Biochemist: The target is peptidyl-tRNA hydrolase from Thermoplasma acidophilum: MVKKMVIAVRKDLDMGKGKIAAQVAHAAVTCAIRSMKINRDVFNEWYDEGQRKIVVKVNDLDEIMEIKRMADSMGIVNEIVQDRGYTQVEPGTITCIGLGPDEEEKLDKITGKYKLL

The starting binder is a nanobody: QVQLVESGGGMVQPGGSLRLSCAASGFFFKYFPMSWVRRAPGKGPEWVSVIYILEGKTSYADSVEGRFTISRDNAKNTLYLQMNSLKPEDTALYYCARSQGRRKGGDFDYWGQGTQVTVSS

Where do they meet?

Structural biologist: The site spans a target helix carrying L61, D62, M65 and R69, loop residues T87 to I94, and a patch around R10 and D12. The binder's CDR1 lies against the helix, CDR2 sits by target P91, and CDR3 reaches target R10, D12, D62 and E90. Numbering is sequential along each chain, with no antibody scheme. Every structure and binding effect here is computed, not measured.

Biochemist: True or false: F28L/F32V/Q100S in the binder strengthens predicted binding.

Structural biologist: False; predicted binding gets far weaker. In the parent, the best design so far, CDR1's F28 and F32 rest on the target helix, while CDR3's Q100 hydrogen-bonds to target R10, L61 and D62. The mutant has no reliable pose. Shrinking all three probably removes too much support, but no single swap can be blamed.

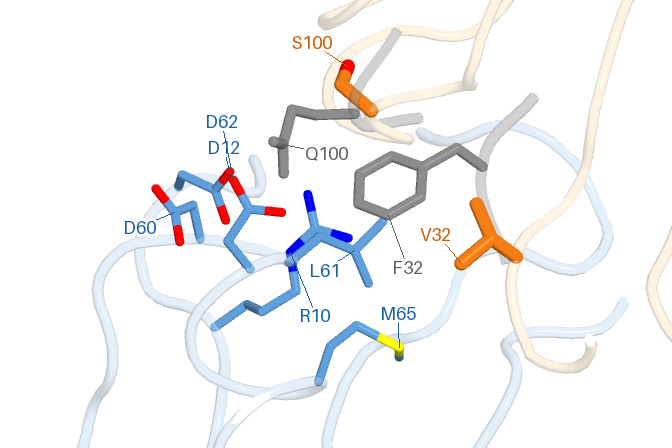
Q100S and F32V near target R10, L61 and D62, with old side chains gray, new ones orange and target residues blue. Dashes in these pictures mark polar contacts in a single prediction; a bond that most other predictions lack is treated as absent in the text.

Biochemist: Is P33A/L54G/E55G a better binder than the parent?

Structural biologist: No, they're predicted to be on par, so the parent stays. A33 in CDR1 only grazes target E90, as proline does. In CDR2, G54 gives up leucine's contact with target P91, and position 55 has no steady partner either way. That leucine contact seems dispensable.

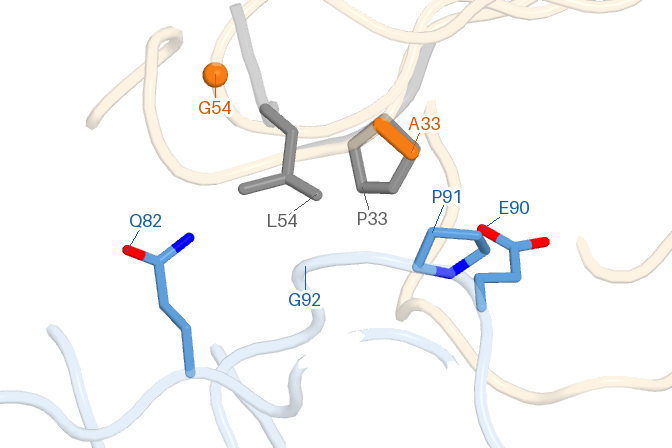
L54G and P33A beside target Q82, E90, P91 and G92.

Biochemist: In the model, does F28M/R103K/K104P tighten or loosen the complex?

Structural biologist: It tightens the modelled complex and becomes the parent. M28 keeps target M65 but loses R69. In CDR3, K103 remains peripheral, while P104 settles against target V89 and E90, where lysine had no steady contact. Binder Q100 also picks up target D60. The added packing may help, though the swaps share the credit.

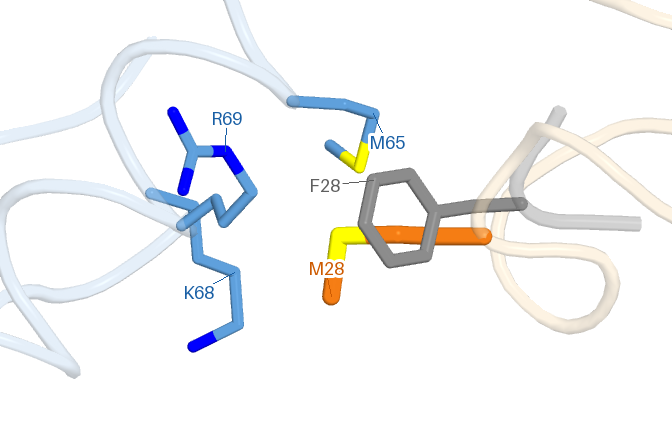
F28M beside target M65, K68 and R69.

Biochemist: Does Y52R/I53F/D109N favour or disfavour binding?

Structural biologist: It strongly disfavours predicted binding. In CDR2, R52 trades packing on target E90 and P91 for a salt bridge to E90, and F53 exchanges target G92 for Q82 while keeping I94. In CDR3, N109 replaces a like-charge approach to target D62 with a hydrogen bond. That sounds attractive, but binder Y31 loses target I80, and binder L54 and K57 lose P91. The lost packing may outweigh the polar gains.

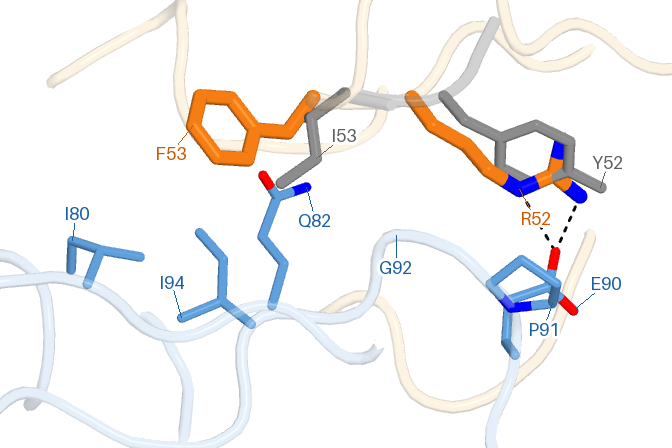
I53F and Y52R among target Q82, E90, P91 and I94.

Biochemist: Is P33F/K103R/P104K affinity-enhancing, affinity-reducing or neutral?

Structural biologist: Slightly affinity-enhancing, by prediction. F33 lies against target E90 and T93, where proline hardly reaches E90. R103 stays peripheral, while the restored K104 packs along the target loop and hydrogen-bonds to the backbones of T87 and Q88. Binder G105 gains a backbone bond to target E90, although CDR2 loses some packing. This is the new parent, differing from the start only by F28M/P33F.

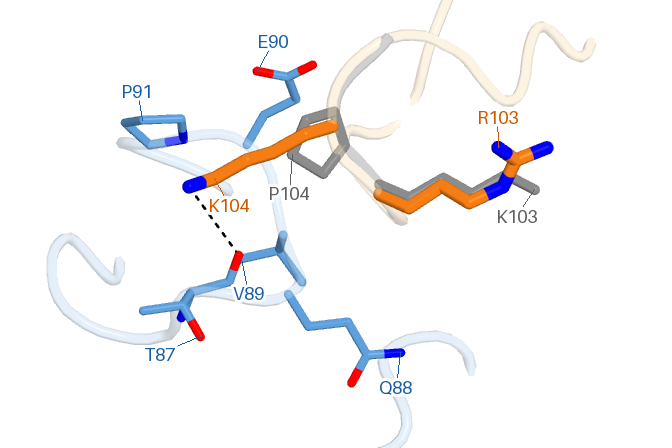
P104K and K103R along target T87 to P91.

Biochemist: Would you label F27R/Y31V/K104L a gain, a loss or neutral?

Structural biologist: A large predicted loss, with no dependable pose. In the parent, CDR1's F27 has no steady contact, but Y31 spans target M65, K68 and I94, and K104 grips the target loop. Valine has less reach than tyrosine, and leucine's side chain cannot hydrogen-bond, so either could contribute.

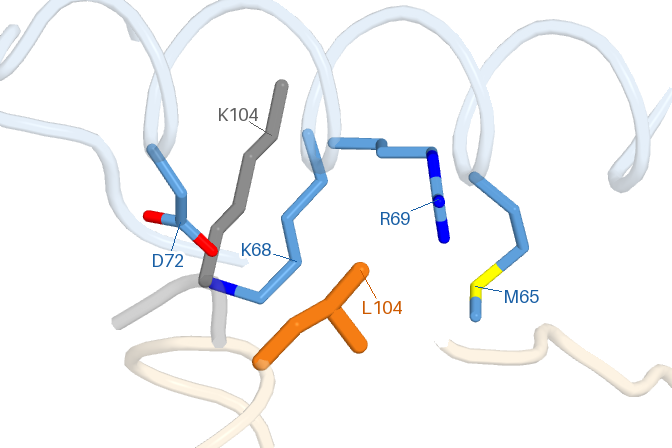
K104L, with the old binder laid onto the new pose, and target M65, K68, R69 and D72.

Biochemist: True or false: M28F/F33P/E55G strengthens binding.

Structural biologist: False; computed binding is far weaker. F28 adds target R69, and G55 stays out of contact. P33, however, gives up the ring's packing on target E90 and T93, while binder Y31 and F32 lose target K68 and M65, respectively. The parent's M28/F33 pairing appears to seat CDR1 better.

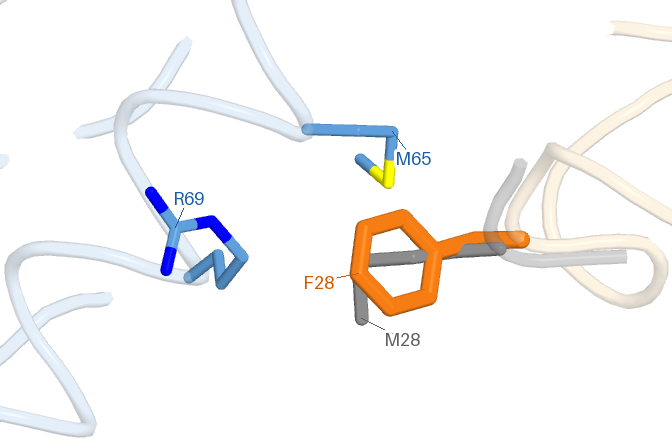
M28F beside target M65 and R69.

Biochemist: Does F33A/K57E/R102K make a better binder than the parent?

Structural biologist: No, it's predicted to be much poorer. CDR2's E57 gains a salt bridge to target R84, where lysine had no steady partner. But A33 only brushes target E90, and CDR3's K102 loses arginine's salt bridge to target D12 and its contact with L13. Binder F32 and Q100 also lose packing around the helix. The new charge pair apparently cannot compensate.

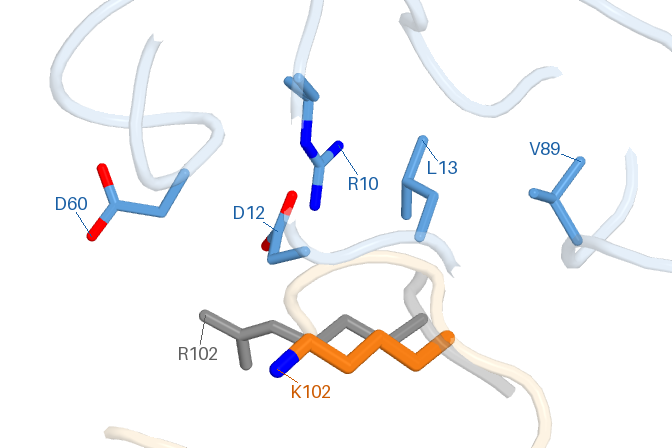
R102K near target R10, D12 and L13.

Biochemist: Does Y31N/I53T/Q100Y tighten or loosen the complex?

Structural biologist: It greatly loosens the modelled complex, leaving no trustworthy pose. The parent's Y31 and I53 both cover target I94, and smaller polar residues probably suit that hydrophobic surface poorly. A bulky tyrosine may also be unable to reproduce Q100's hydrogen bonds to target L61 and D62.

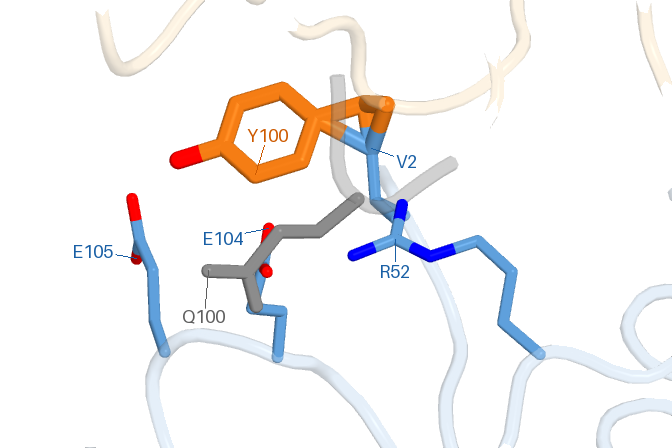
Q100Y, with the old binder laid onto the new pose, and target V2, R52, E104 and E105.

Biochemist: Is L54D/R103Q/K104H favourable or unfavourable for binding?

Structural biologist: Strongly unfavourable in the prediction. Q103 engages more than arginine, bonding to the target backbone at Q88 and V89. Yet H104 loses lysine's whole hold on that loop, and D54 loses leucine's contact with target R84. Contacts from position 103 may be no substitute for those from 104.

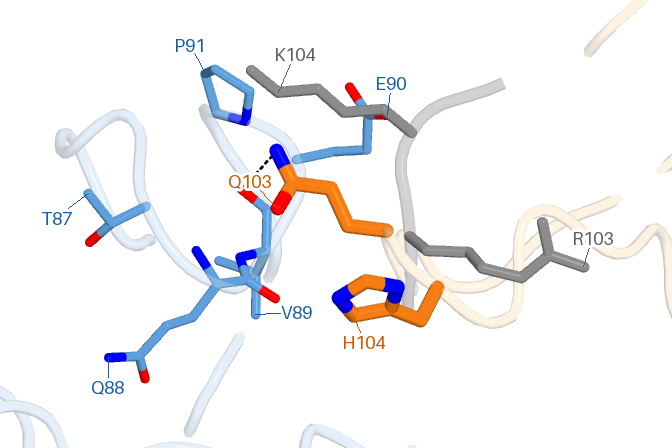
R103Q and K104H along target T87 to P91.

Biochemist: How would you categorise M28P/F33S/G105P for affinity?

Structural biologist: Affinity-neutral in the model, so the parent stays. P28 still touches target M65. P105, lacking an amide hydrogen, loses the backbone bond to target E90, while S33 replaces ring packing with a hydrogen bond to E90. Binder L54 gains packing and a backbone bond with target P91. These gains may offset the losses.

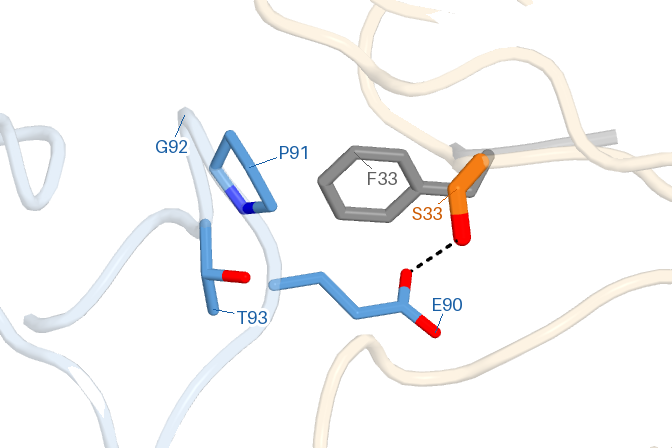
F33S beside target E90 to T93.

Biochemist: And R102K alone: gain, loss or neutral?

Structural biologist: Neutral, as computed, and it isn't kept. Lysine still lies against target D12 and L13, losing both the D12 salt bridge and arginine's proximity to positively charged target R10. Those effects may cancel. This suggests that R102K alone doesn't explain the F33A/K57E/R102K result.

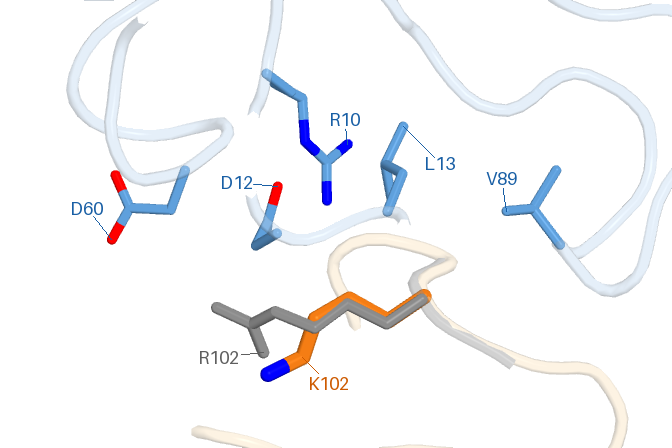
R102K with target R10, D12, L13, D60 and V89.

Biochemist: True or false: F32Y strengthens binding.

Structural biologist: True, predicted binding improves, and this becomes the parent. The CDR1 ring keeps its packing on target L61 and M65, and its contact with D62 becomes a hydrogen bond. Tyrosine's hydroxyl plausibly suits a carboxylate at the edge of a hydrophobic patch. Here the credit belongs to one swap.

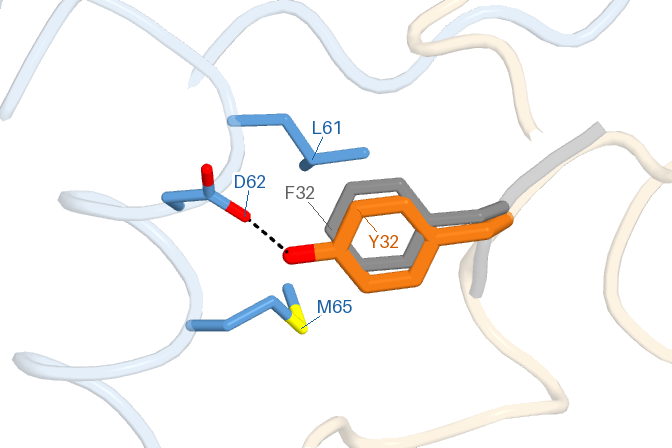
F32Y against target L61, D62 and M65.

Biochemist: Is M28W/I53T/Q100M a better binder than that parent?

Structural biologist: No, it's expected to be poorer. W28 exchanges target R69 for K68, and T53 bonds to the backbone of target G92 but leaves I94. M100 packs against target D60, L61 and D62, yet cannot make glutamine's side-chain hydrogen bonds. Neighbouring binder G101 also loses its bonds to target E90 and T93. Packing seems a poor replacement for this polar network.

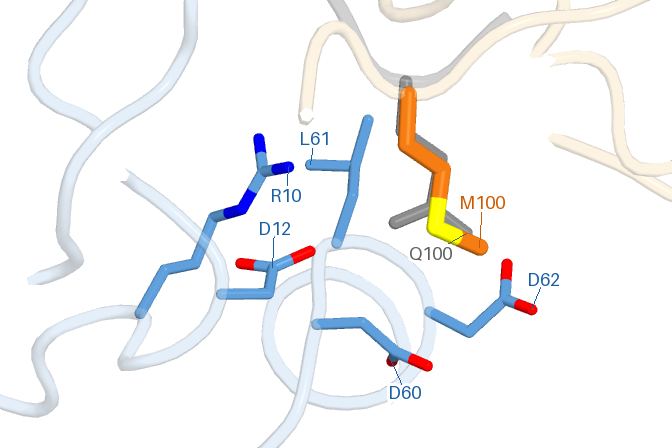
Q100M among target R10, D60, L61 and D62.

Biochemist: Does M28F/F33P/R102K make the complex tighter or looser?

Structural biologist: Far looser in the model. F28 touches target M65 but not R69, P33 hardly reaches target E90, and K102 loses target L13 and the D12 salt bridge. Binder Q100 also loses its bond to target D62. Since R102K was neutral in the previous parent, suspicion falls on M28F/F33P, a pair present in an earlier large loss.

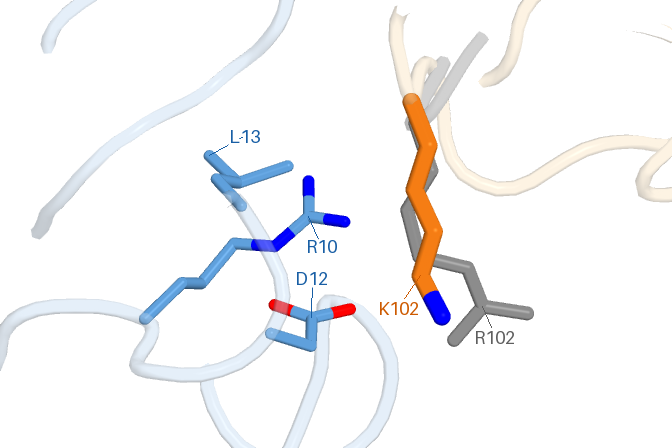
R102K beside target R10, D12 and L13.

Biochemist: Does G101K favour or disfavour binding?

Structural biologist: It disfavours predicted binding. This CDR3 glycine bonds through its backbone to target E90 and T93. Lysine instead reaches target L13 and the backbone of D12, the pose shifts, and binder F33 and Y52 lose target E90 and P91, respectively. There is probably little room for a long side chain in the parent's arrangement.

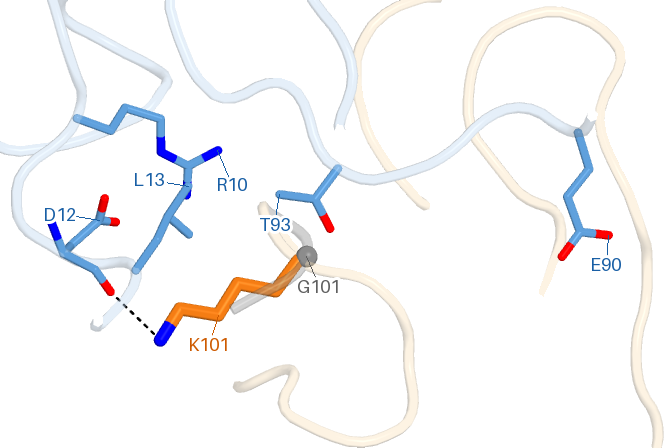
G101K among target D12, L13, E90 and T93.

Biochemist: Does F33P/R103K/G105R enhance affinity, reduce it or leave it alone?

Structural biologist: It reduces predicted affinity. K103 goes from a glancing contact to packing on target T87, Q88 and V89 and bonding to the Y86 backbone. But P33 surrenders the ring's packing, R105 loses glycine's backbone bond to target E90, and binder K104 also comes off E90. A weaker hold around that glutamate is a plausible cause.

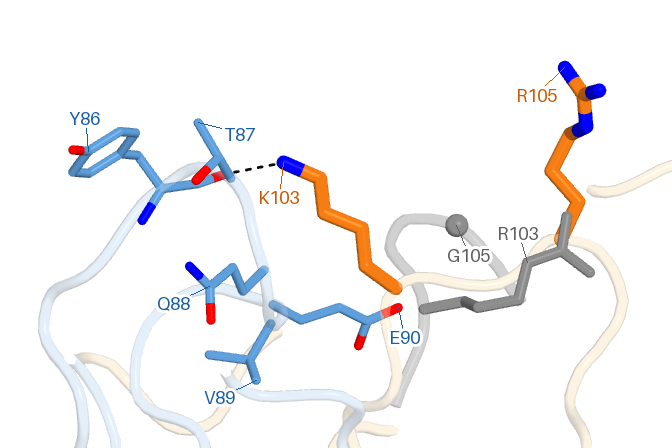
R103K and G105R along target Y86 to E90.

Biochemist: Which design is best overall?

Structural biologist: The one carrying F28M/F32Y/P33F, all in CDR1. It has a confidently modelled interface and is predicted to bind far better than the start. Its sequence is: QVQLVESGGGMVQPGGSLRLSCAASGFMFKYYFMSWVRRAPGKGPEWVSVIYILEGKTSYADSVEGRFTISRDNAKNTLYLQMNSLKPEDTALYYCARSQGRRKGGDFDYWGQGTQVTVSS

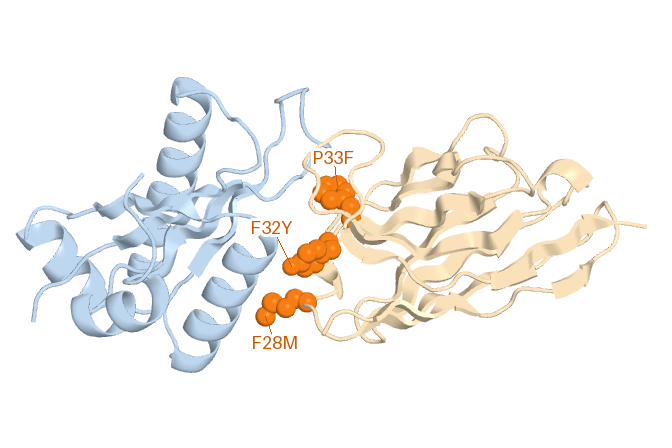
The whole final complex, with the target pale blue, the binder pale orange and side chains that differ from the start as orange spheres.

Biochemist: So what does this target want from a binder?

Structural biologist: The predictions favour an aromatic CDR1 spanning the target's helix and loop. The clearest case is binder Y32, which covers target L61 and M65 while hydrogen-bonding to D62. Binder Y31 covers target M65, K68, I80 and I94, with CDR2's hydrophobic I53 also on I94. Position 33 seems to need real contact with target E90, through phenylalanine's ring or perhaps serine's hydroxyl. Methionine serves at 28, though its contribution is never isolated.

In CDR3, they favour glutamine at 100 for hydrogen bonds to target L61 and D62, glycines at 101 and 105 for backbone bonds to target E90, and lysine at 104 along the target loop, where proline can also pack. Binder R98 pairs with target D62 but is untested, and position 102 accepts arginine or lysine.

They argue against lysine at 101 and, less certainly because the swaps come in groups, against shrinking Y31, replacing Q100 or returning proline to 33. New salt bridges at the edge don't appear to repay the loss of central packing and hydrogen bonds.